Interviewer: What chemical problem does this site on HPr, the PTS system phosphocarrier protein from Clostridia, pose for a binder?

Designer: It is a mostly helical surface where hydrophobic side chains lie among charged ones. A binder has to cover the greasy part while offering suitable partners to both positive and negative neighbours. All the structures and outcomes here are computed predictions, untested by experiment.

Interviewer: The target sequence is: MISYKYIVSDKQGLHATNAMSLSRAAAEYESRITLTGTKGTADCKNVLALMSLGAGQGESLELTVEGPDESQASGFLKGLMRTIL

The starting minibinder, 67 residues long, is: SNNAEYAKIFSKFGLSETMADIVLNVVKQGSRPEALELIDAAGKKVKDPKKRAELKALLRKKLDEAQ

Modelled complex:
């Protein structure tokens, strides 16, 4: 299991476009992937769940990855979050 | 620009068409350090070190063209 905390920098926060990119990327991996914010935890492979987190700029989100490809998944998703979130 | 054609080329290195599309679109949005980190992470899906290096070189070339 690998976890990573990231502070949202996007001024619009977690919204439809970046949530879609996150969910599409997460779906490429076998591991269980969740993103946890102040409102709760979302399956990162589910775009509607991600948007329901309502995460705004400055909110700390915790990415949790567990599974056979957890190293590859966490590495890519870290870079993706830093680029689009 | 039609990223689907490049995505098919990159899939021959073991990167899925979906993942290639994500990388190519996202590389254009980020700063150069962030884009290079993402390219490095994407390369880790490719087990063959030679194909990994070729993929990363191609992605870096696309990054340079976007800037």
């Amino acid at each position: 299991m690998i976890s990573y905390k990231y502070i949202v920098s996007d001024k619009q926060g977690l919204h439809a476009t970046n949530a879609m990119s996150l969910s599409r990327a997460a779906a490429e991996y076998e591991s269980r992937i969740t993103l946890t914010g102040t409102k709760g935890t979302a399956d990162c492979k589910n775009v509607l769940a991600l948007m329901s987190l309502g995460a705004g700029q400055g909110e700390s989100l915790e990415l949790t990855v567990e599974g056979p490809d957890e190293s590859q998944a966490s590495g890519f998703l870290k870079g993706l979050m830093r680029t689009i979130l | 620009s039609n990223n689907a054609e490049y995505a098919k080329i990159f899939s021959k290195f073991g990167l899925s068409e979906t993942m290639a599309d994500i990388v190519l679109n996202v590389v254009k949005q980020g700063s150069r350090p962030e884009a290079l980190e993402l390219i490095d992470a994407a390369g880790k899906k490719v087990k063959d070190p030679k194909k990994r290096a070729e993929l990363k070189a191609l992605l870096r070339k696309k990054l340079d063209e976007a800037q």

How do they meet?

Designer: Mainly through the binder's second and third helices. Binder Met19, Ile22, Val23, Leu38, Ala41 and Ala42 gather around target Phe76, while binder Asp21 and Glu37 form salt bridges with target Arg24 and Arg82, respectively.

Interviewer: How does the candidate with D21E/E34D fare?

Designer: Predicted affinity rises, and both substitutions are carried forward. In binder helix 2, the longer Glu21 keeps the salt bridge to target Arg24. In helix 3, residue 34 only grazes target Arg82 and Thr83, before and after. These contacts don't explain the gain, and neither substitution can take the credit alone.

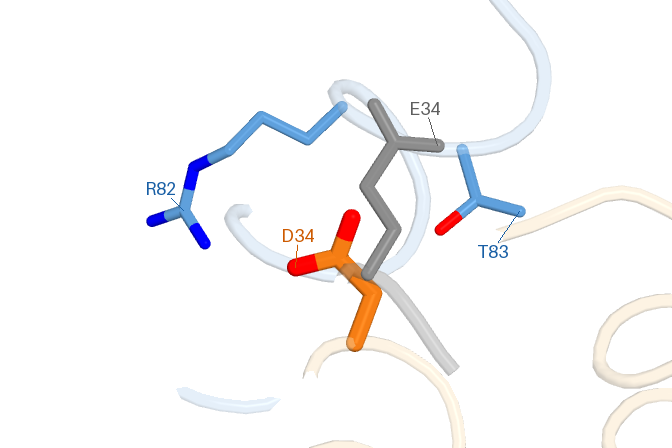
E34D is shown with the old side chain in gray, the new one in orange, and target Arg82 and Thr83 in blue. Each close-up shows one of several predicted models, with close polar atoms joined by dashes; only those that persist from model to model count as bonds in the text.

Interviewer: What about K45L, in helix 3?

Designer: Predicted binding is far weaker, so the lysine stays. Binder Lys45 rests against target Tyr29 and hydrogen-bonds to the backbone of target Glu28. With leucine, no reliable bound arrangement emerges. Its side chain cannot donate a hydrogen bond, which may be the trouble.

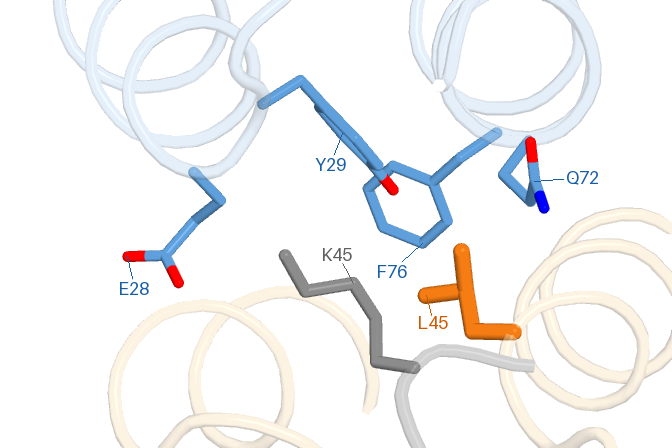
K45L is shown with target Glu28, Tyr29, Gln72 and Phe76.

Interviewer: And I22Y, in helix 2?

Designer: Predicted affinity falls sharply. Binder Ile22 fits against target Arg24, Ala25 and Phe76, whereas the tyrosine candidate cannot be placed with confidence. A large ring with a polar tip probably fits this central position poorly.

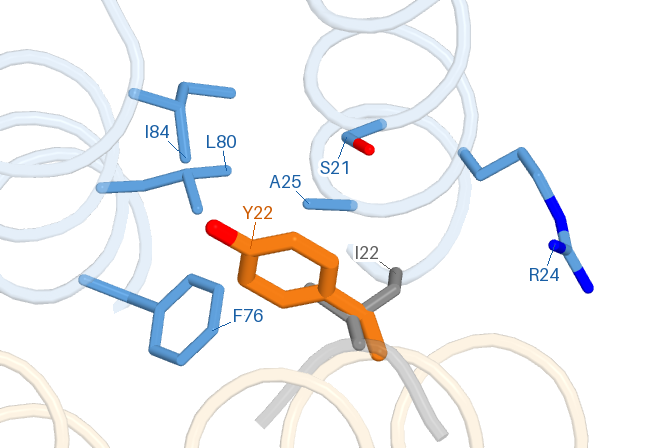
I22Y is laid onto the earlier design's pose, with target Ser21, Arg24, Ala25, Phe76, Leu80 and Ile84.

Interviewer: What does G30Y do?

Designer: It is predicted to impair binding severely. Binder Gly30 lies in the loop between helices 2 and 3, just brushing target Thr83, and with tyrosine the binding mode becomes uncertain. The loop may need backbone angles that favor glycine, or it may lack room for a bulky side chain.

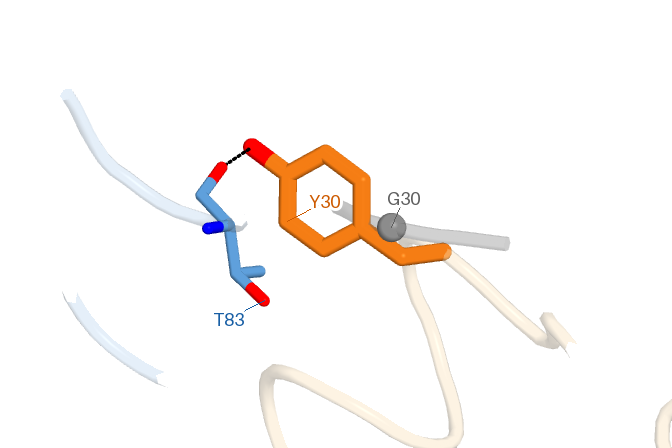
G30Y is shown beside target Thr83.

Interviewer: How about L38V, in helix 3?

Designer: Predicted binding is stronger, making this the best design so far. Binder Leu38 touches target Phe76, Gly79 and Leu80, and valine keeps only the Phe76 and Gly79 contacts. However, binder Ile22 now reaches target Leu80, and binder Glu37 meets target Gly75. The shorter side chain plausibly lets its neighbours settle closer.

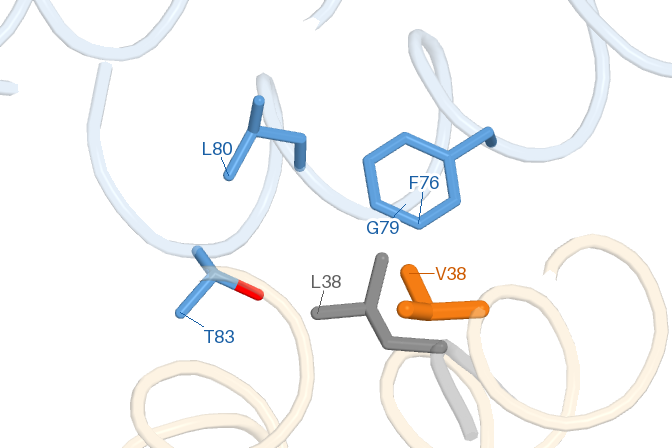
L38V is shown with target Phe76, Gly79, Leu80 and Thr83.

Interviewer: What happens with D48S?

Designer: Predicted affinity is about the same, and Asp48 is retained. This binder loop position makes no lasting contact with the target as either aspartate or serine, which fits the lack of effect.

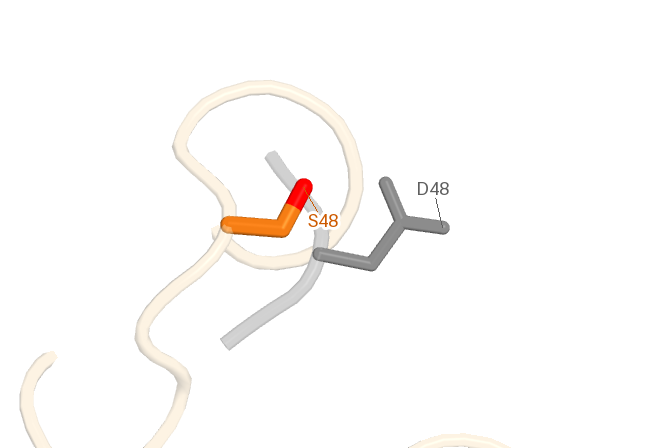
D48S is shown with no target residue close enough to draw.

Interviewer: And T18E, in helix 2?

Designer: Predicted affinity is lower. Binder Thr18 leans on target Arg24, but glutamate puts a negative charge near target Glu28, and the salt bridge from binder Glu21 to target Arg24 disappears. Repulsion is a likely cause. A nearby arginine can make an acid look attractive, but every neighbouring charge counts.

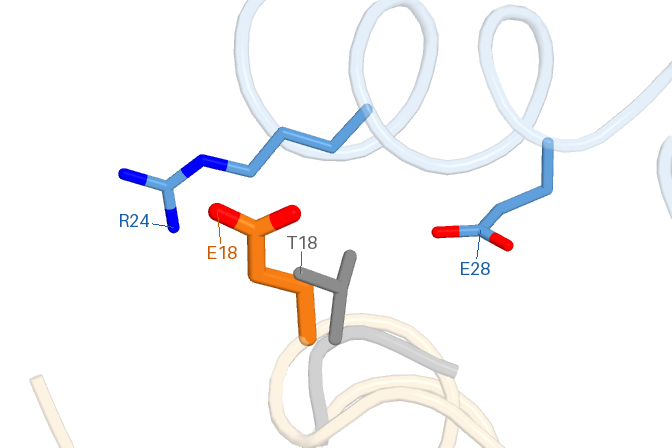
T18E is shown with target Arg24 and Glu28.

Interviewer: What does V27F do in the same helix?

Designer: It is predicted to improve binding, and it is kept. Neither residue makes steady contact with the target, so the effect looks indirect. Binder Ala41 gains a contact with target Gly75 and binder Lys44 a hydrogen bond to target Ser71, while binder Met19 leaves target Tyr29. The ring may alter how the binder's helices sit together.

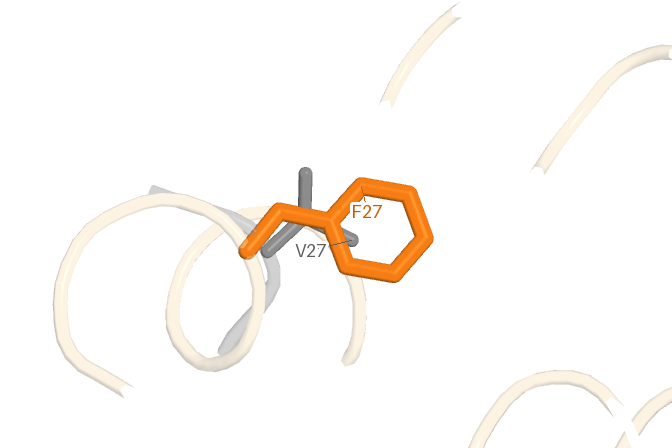
V27F is shown with no target residue near enough to include.

Interviewer: How does V38Q/K45R compare?

Designer: Predicted binding is much weaker than for the best design so far. Like lysine, binder Arg45 contacts target Tyr29 and hydrogen-bonds to the backbone of target Glu28. Binder Gln38 still touches target Phe76 and adds a hydrogen bond to its backbone, but loses target Gly79. Burying an amide may cost more than that bond returns, though the two substitutions' effects cannot be separated.

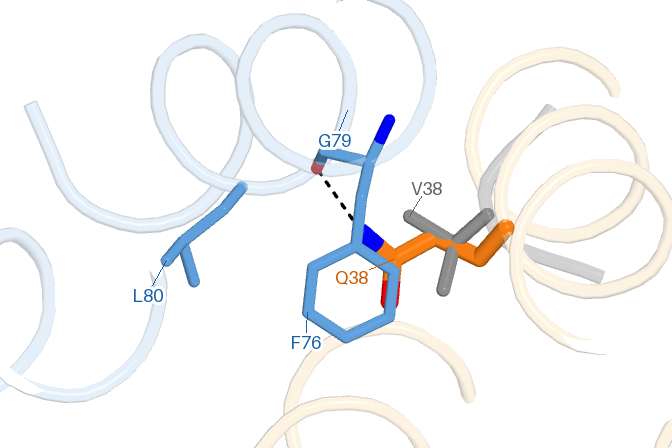
V38Q is shown with target Phe76, Gly79 and Leu80.

Interviewer: What about N25L, in helix 2?

Designer: Predicted affinity is higher, so Leu25 joins the best design so far. Binder Asn25 hardly reaches target Thr83, whereas leucine nestles against target Ile84. Pairing these nonpolar side chains probably extends the hydrophobic surface shielded from water.

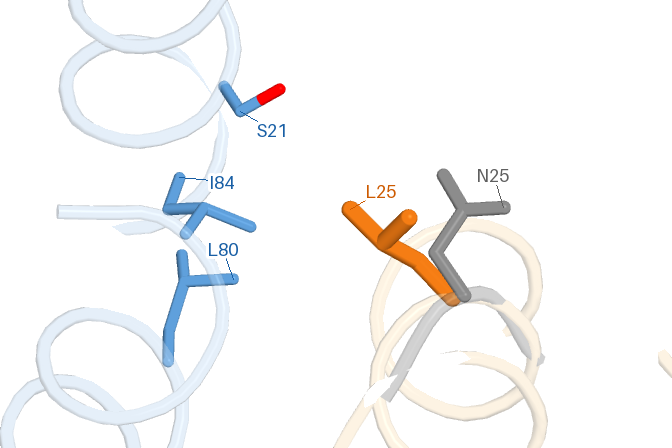
N25L is shown with target Ser21, Leu80 and Ile84.

Interviewer: And G30L?

Designer: Predicted affinity falls steeply. Glycine's glancing contact with target Thr83 gives way to a complex with no dependable arrangement. Leucine fares like tyrosine, which suggests that the problem is added bulk or the loss of glycine's flexibility in this loop.

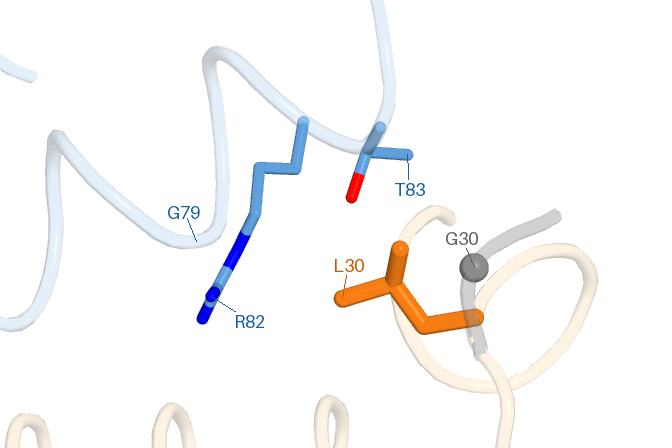
G30L is shown with target Gly79, Arg82 and Thr83.

Interviewer: What comes of V38A?

Designer: Predicted binding is weaker, and valine stays. Alanine keeps the contact with target Phe76 but gives up target Gly79, which binder Asp34 now touches. Binder Glu37 loses its packing and salt bridge with target Lys78, and binder Ala41 loses target Gly75. Valine seems to fill a space for which leucine is too large and alanine too small.

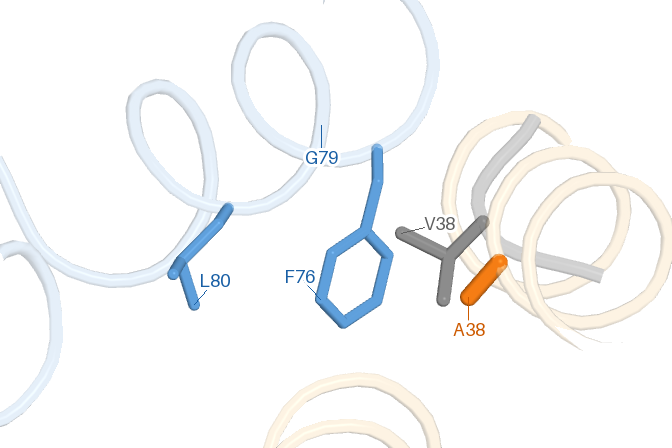
V38A is shown with target Phe76, Gly79 and Leu80.

Interviewer: How does V26I, in helix 2, turn out?

Designer: It is predicted to impair binding. Both side chains lie against target Leu80 and Thr83, so the visible changes are elsewhere. Binder Glu37 forms a salt bridge with target Arg82 and abandons target Gly75 and Lys78, including the bridge to that lysine. The extra carbon may nudge the neighbouring helix into a poorer fit.

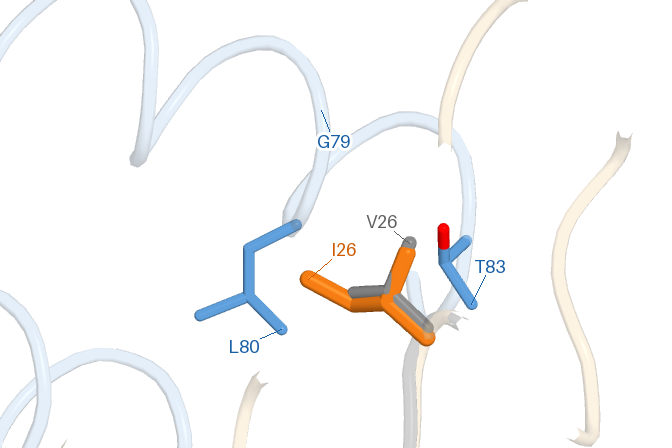
V26I is shown with target Gly79, Leu80 and Thr83.

Interviewer: What about K45Q?

Designer: Predicted affinity is essentially unchanged, and lysine is retained. Glutamine trades the hydrogen bond to the backbone of target Glu28 for one to target Tyr29, and rests on target Tyr29 and Gln72. Set beside the leucine result, this suggests that hydrogen bonding matters more here than positive charge.

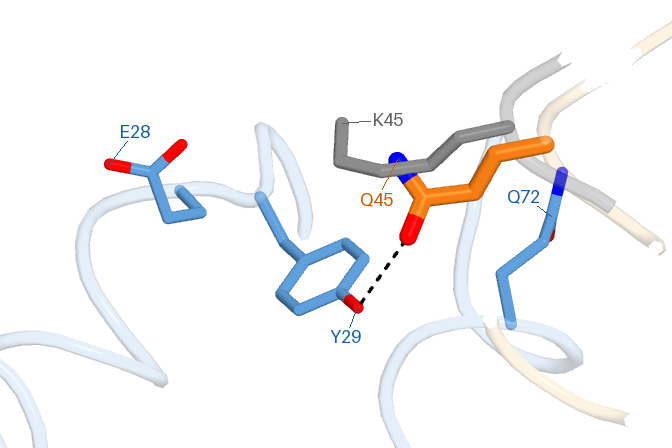
K45Q is shown with target Glu28, Tyr29 and Gln72.

Interviewer: And D34L?

Designer: Predicted affinity falls. In the best design so far, binder Asp34 both lies against target Arg82 and forms a salt bridge with it. Leucine preserves only the packing. Binder Glu37 switches its salt bridge to that arginine, leaving target Lys78 and Gly75. Having both acids apparently lets the binder pair with both basic residues.

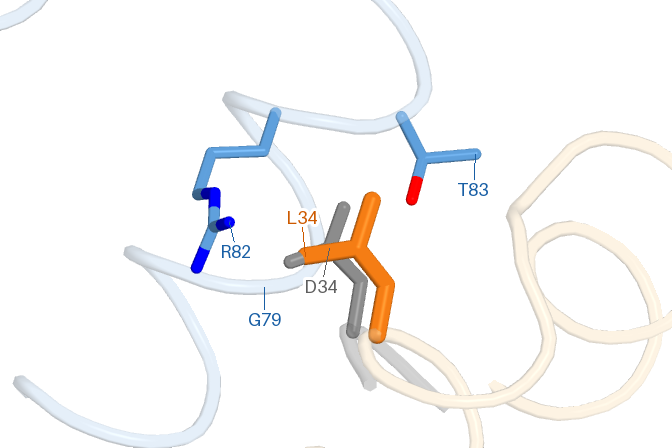
D34L is shown with target Gly79, Arg82 and Thr83.

Interviewer: What does Q29N do at the end of helix 2?

Designer: Predicted binding holds about level, so Gln29 remains. Either amide only skims target Thr83, so shortening the side chain presumably has little to disturb.

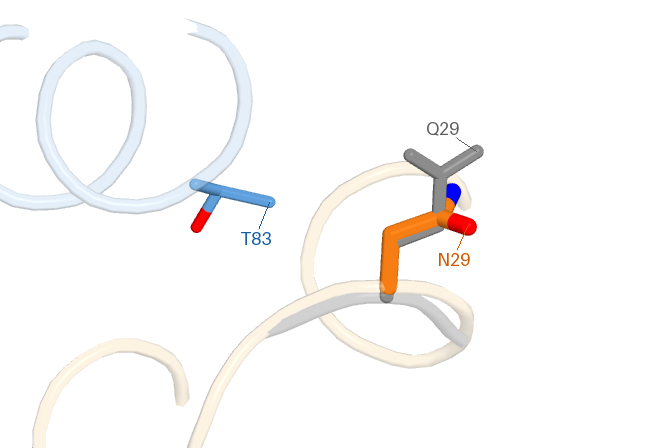
Q29N is shown beside target Thr83.

Interviewer: And the candidate with V23G/Q29N?

Designer: Predicted affinity is far lower. Binder Val23 sits against target Phe76, which glycine scarcely reaches, while residue 29 still just skims target Thr83. Binder Lys45 gains a contact with target Gln72, but the binder loses Thr18's hydrogen bond to target Arg24, Leu25's contact with target Ile84 and Glu37's salt bridge to target Lys78. Since Q29N alone changes little, V23G is the likely cause. Glycine removes hydrophobic surface and may also loosen helix 2.

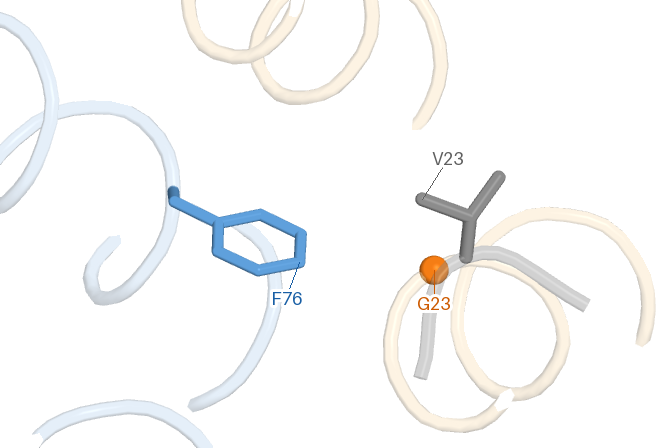
V23G is shown beside target Phe76.

Interviewer: Which candidate ranks best overall?

Designer: The one carrying D21E/N25L/V27F/E34D/L38V. Its predicted binding is far stronger than that of the starting design, and its interface is modelled with confidence.

Its sequence is: SNNAEYAKIFSKFGLSETMAEIVLLVFKQGSRPDALEVIDAAGKKVKDPKKRAELKALLRKKLDEAQ

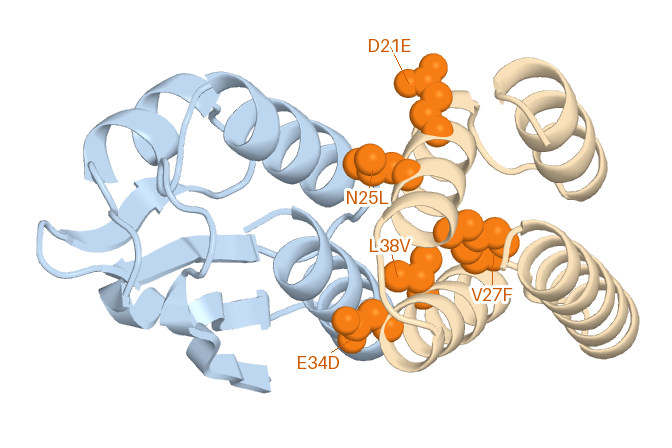
The whole final complex is shown with the target in pale blue, the binder in pale orange, and side chains that differ from the start as orange spheres.

Interviewer: So what does this target want from a binder?

Designer: The predictions favor a closely fitted hydrophobic centre. Binder Met19, Ile22, Val23, Val38 and Ala41 surround target Phe76, binder Val26 covers target Leu80 and Thr83, and binder Leu25 extends the patch to target Ile84. Size matters, with valine preferred over both leucine and alanine at 38, and over isoleucine at 26. Phenylalanine is favored at binder position 27, apparently through an indirect effect.

Around that centre, they favor matched polar partners. Binder Glu21, Asp34 and Glu37 pair with target Arg24, Arg82 and Lys78, respectively, and binder Ser16, Thr18 and Lys44 hydrogen-bond to target Glu28, Arg24 and Ser71. Binder position 45 suits a long hydrogen-bonding side chain such as lysine or glutamine.

On the binder, the predictions argue against an acid at 18, tyrosine at 22, glycine at 23, bulky replacements for Gly30, and leucine in place of the polar residues at 34 or 45.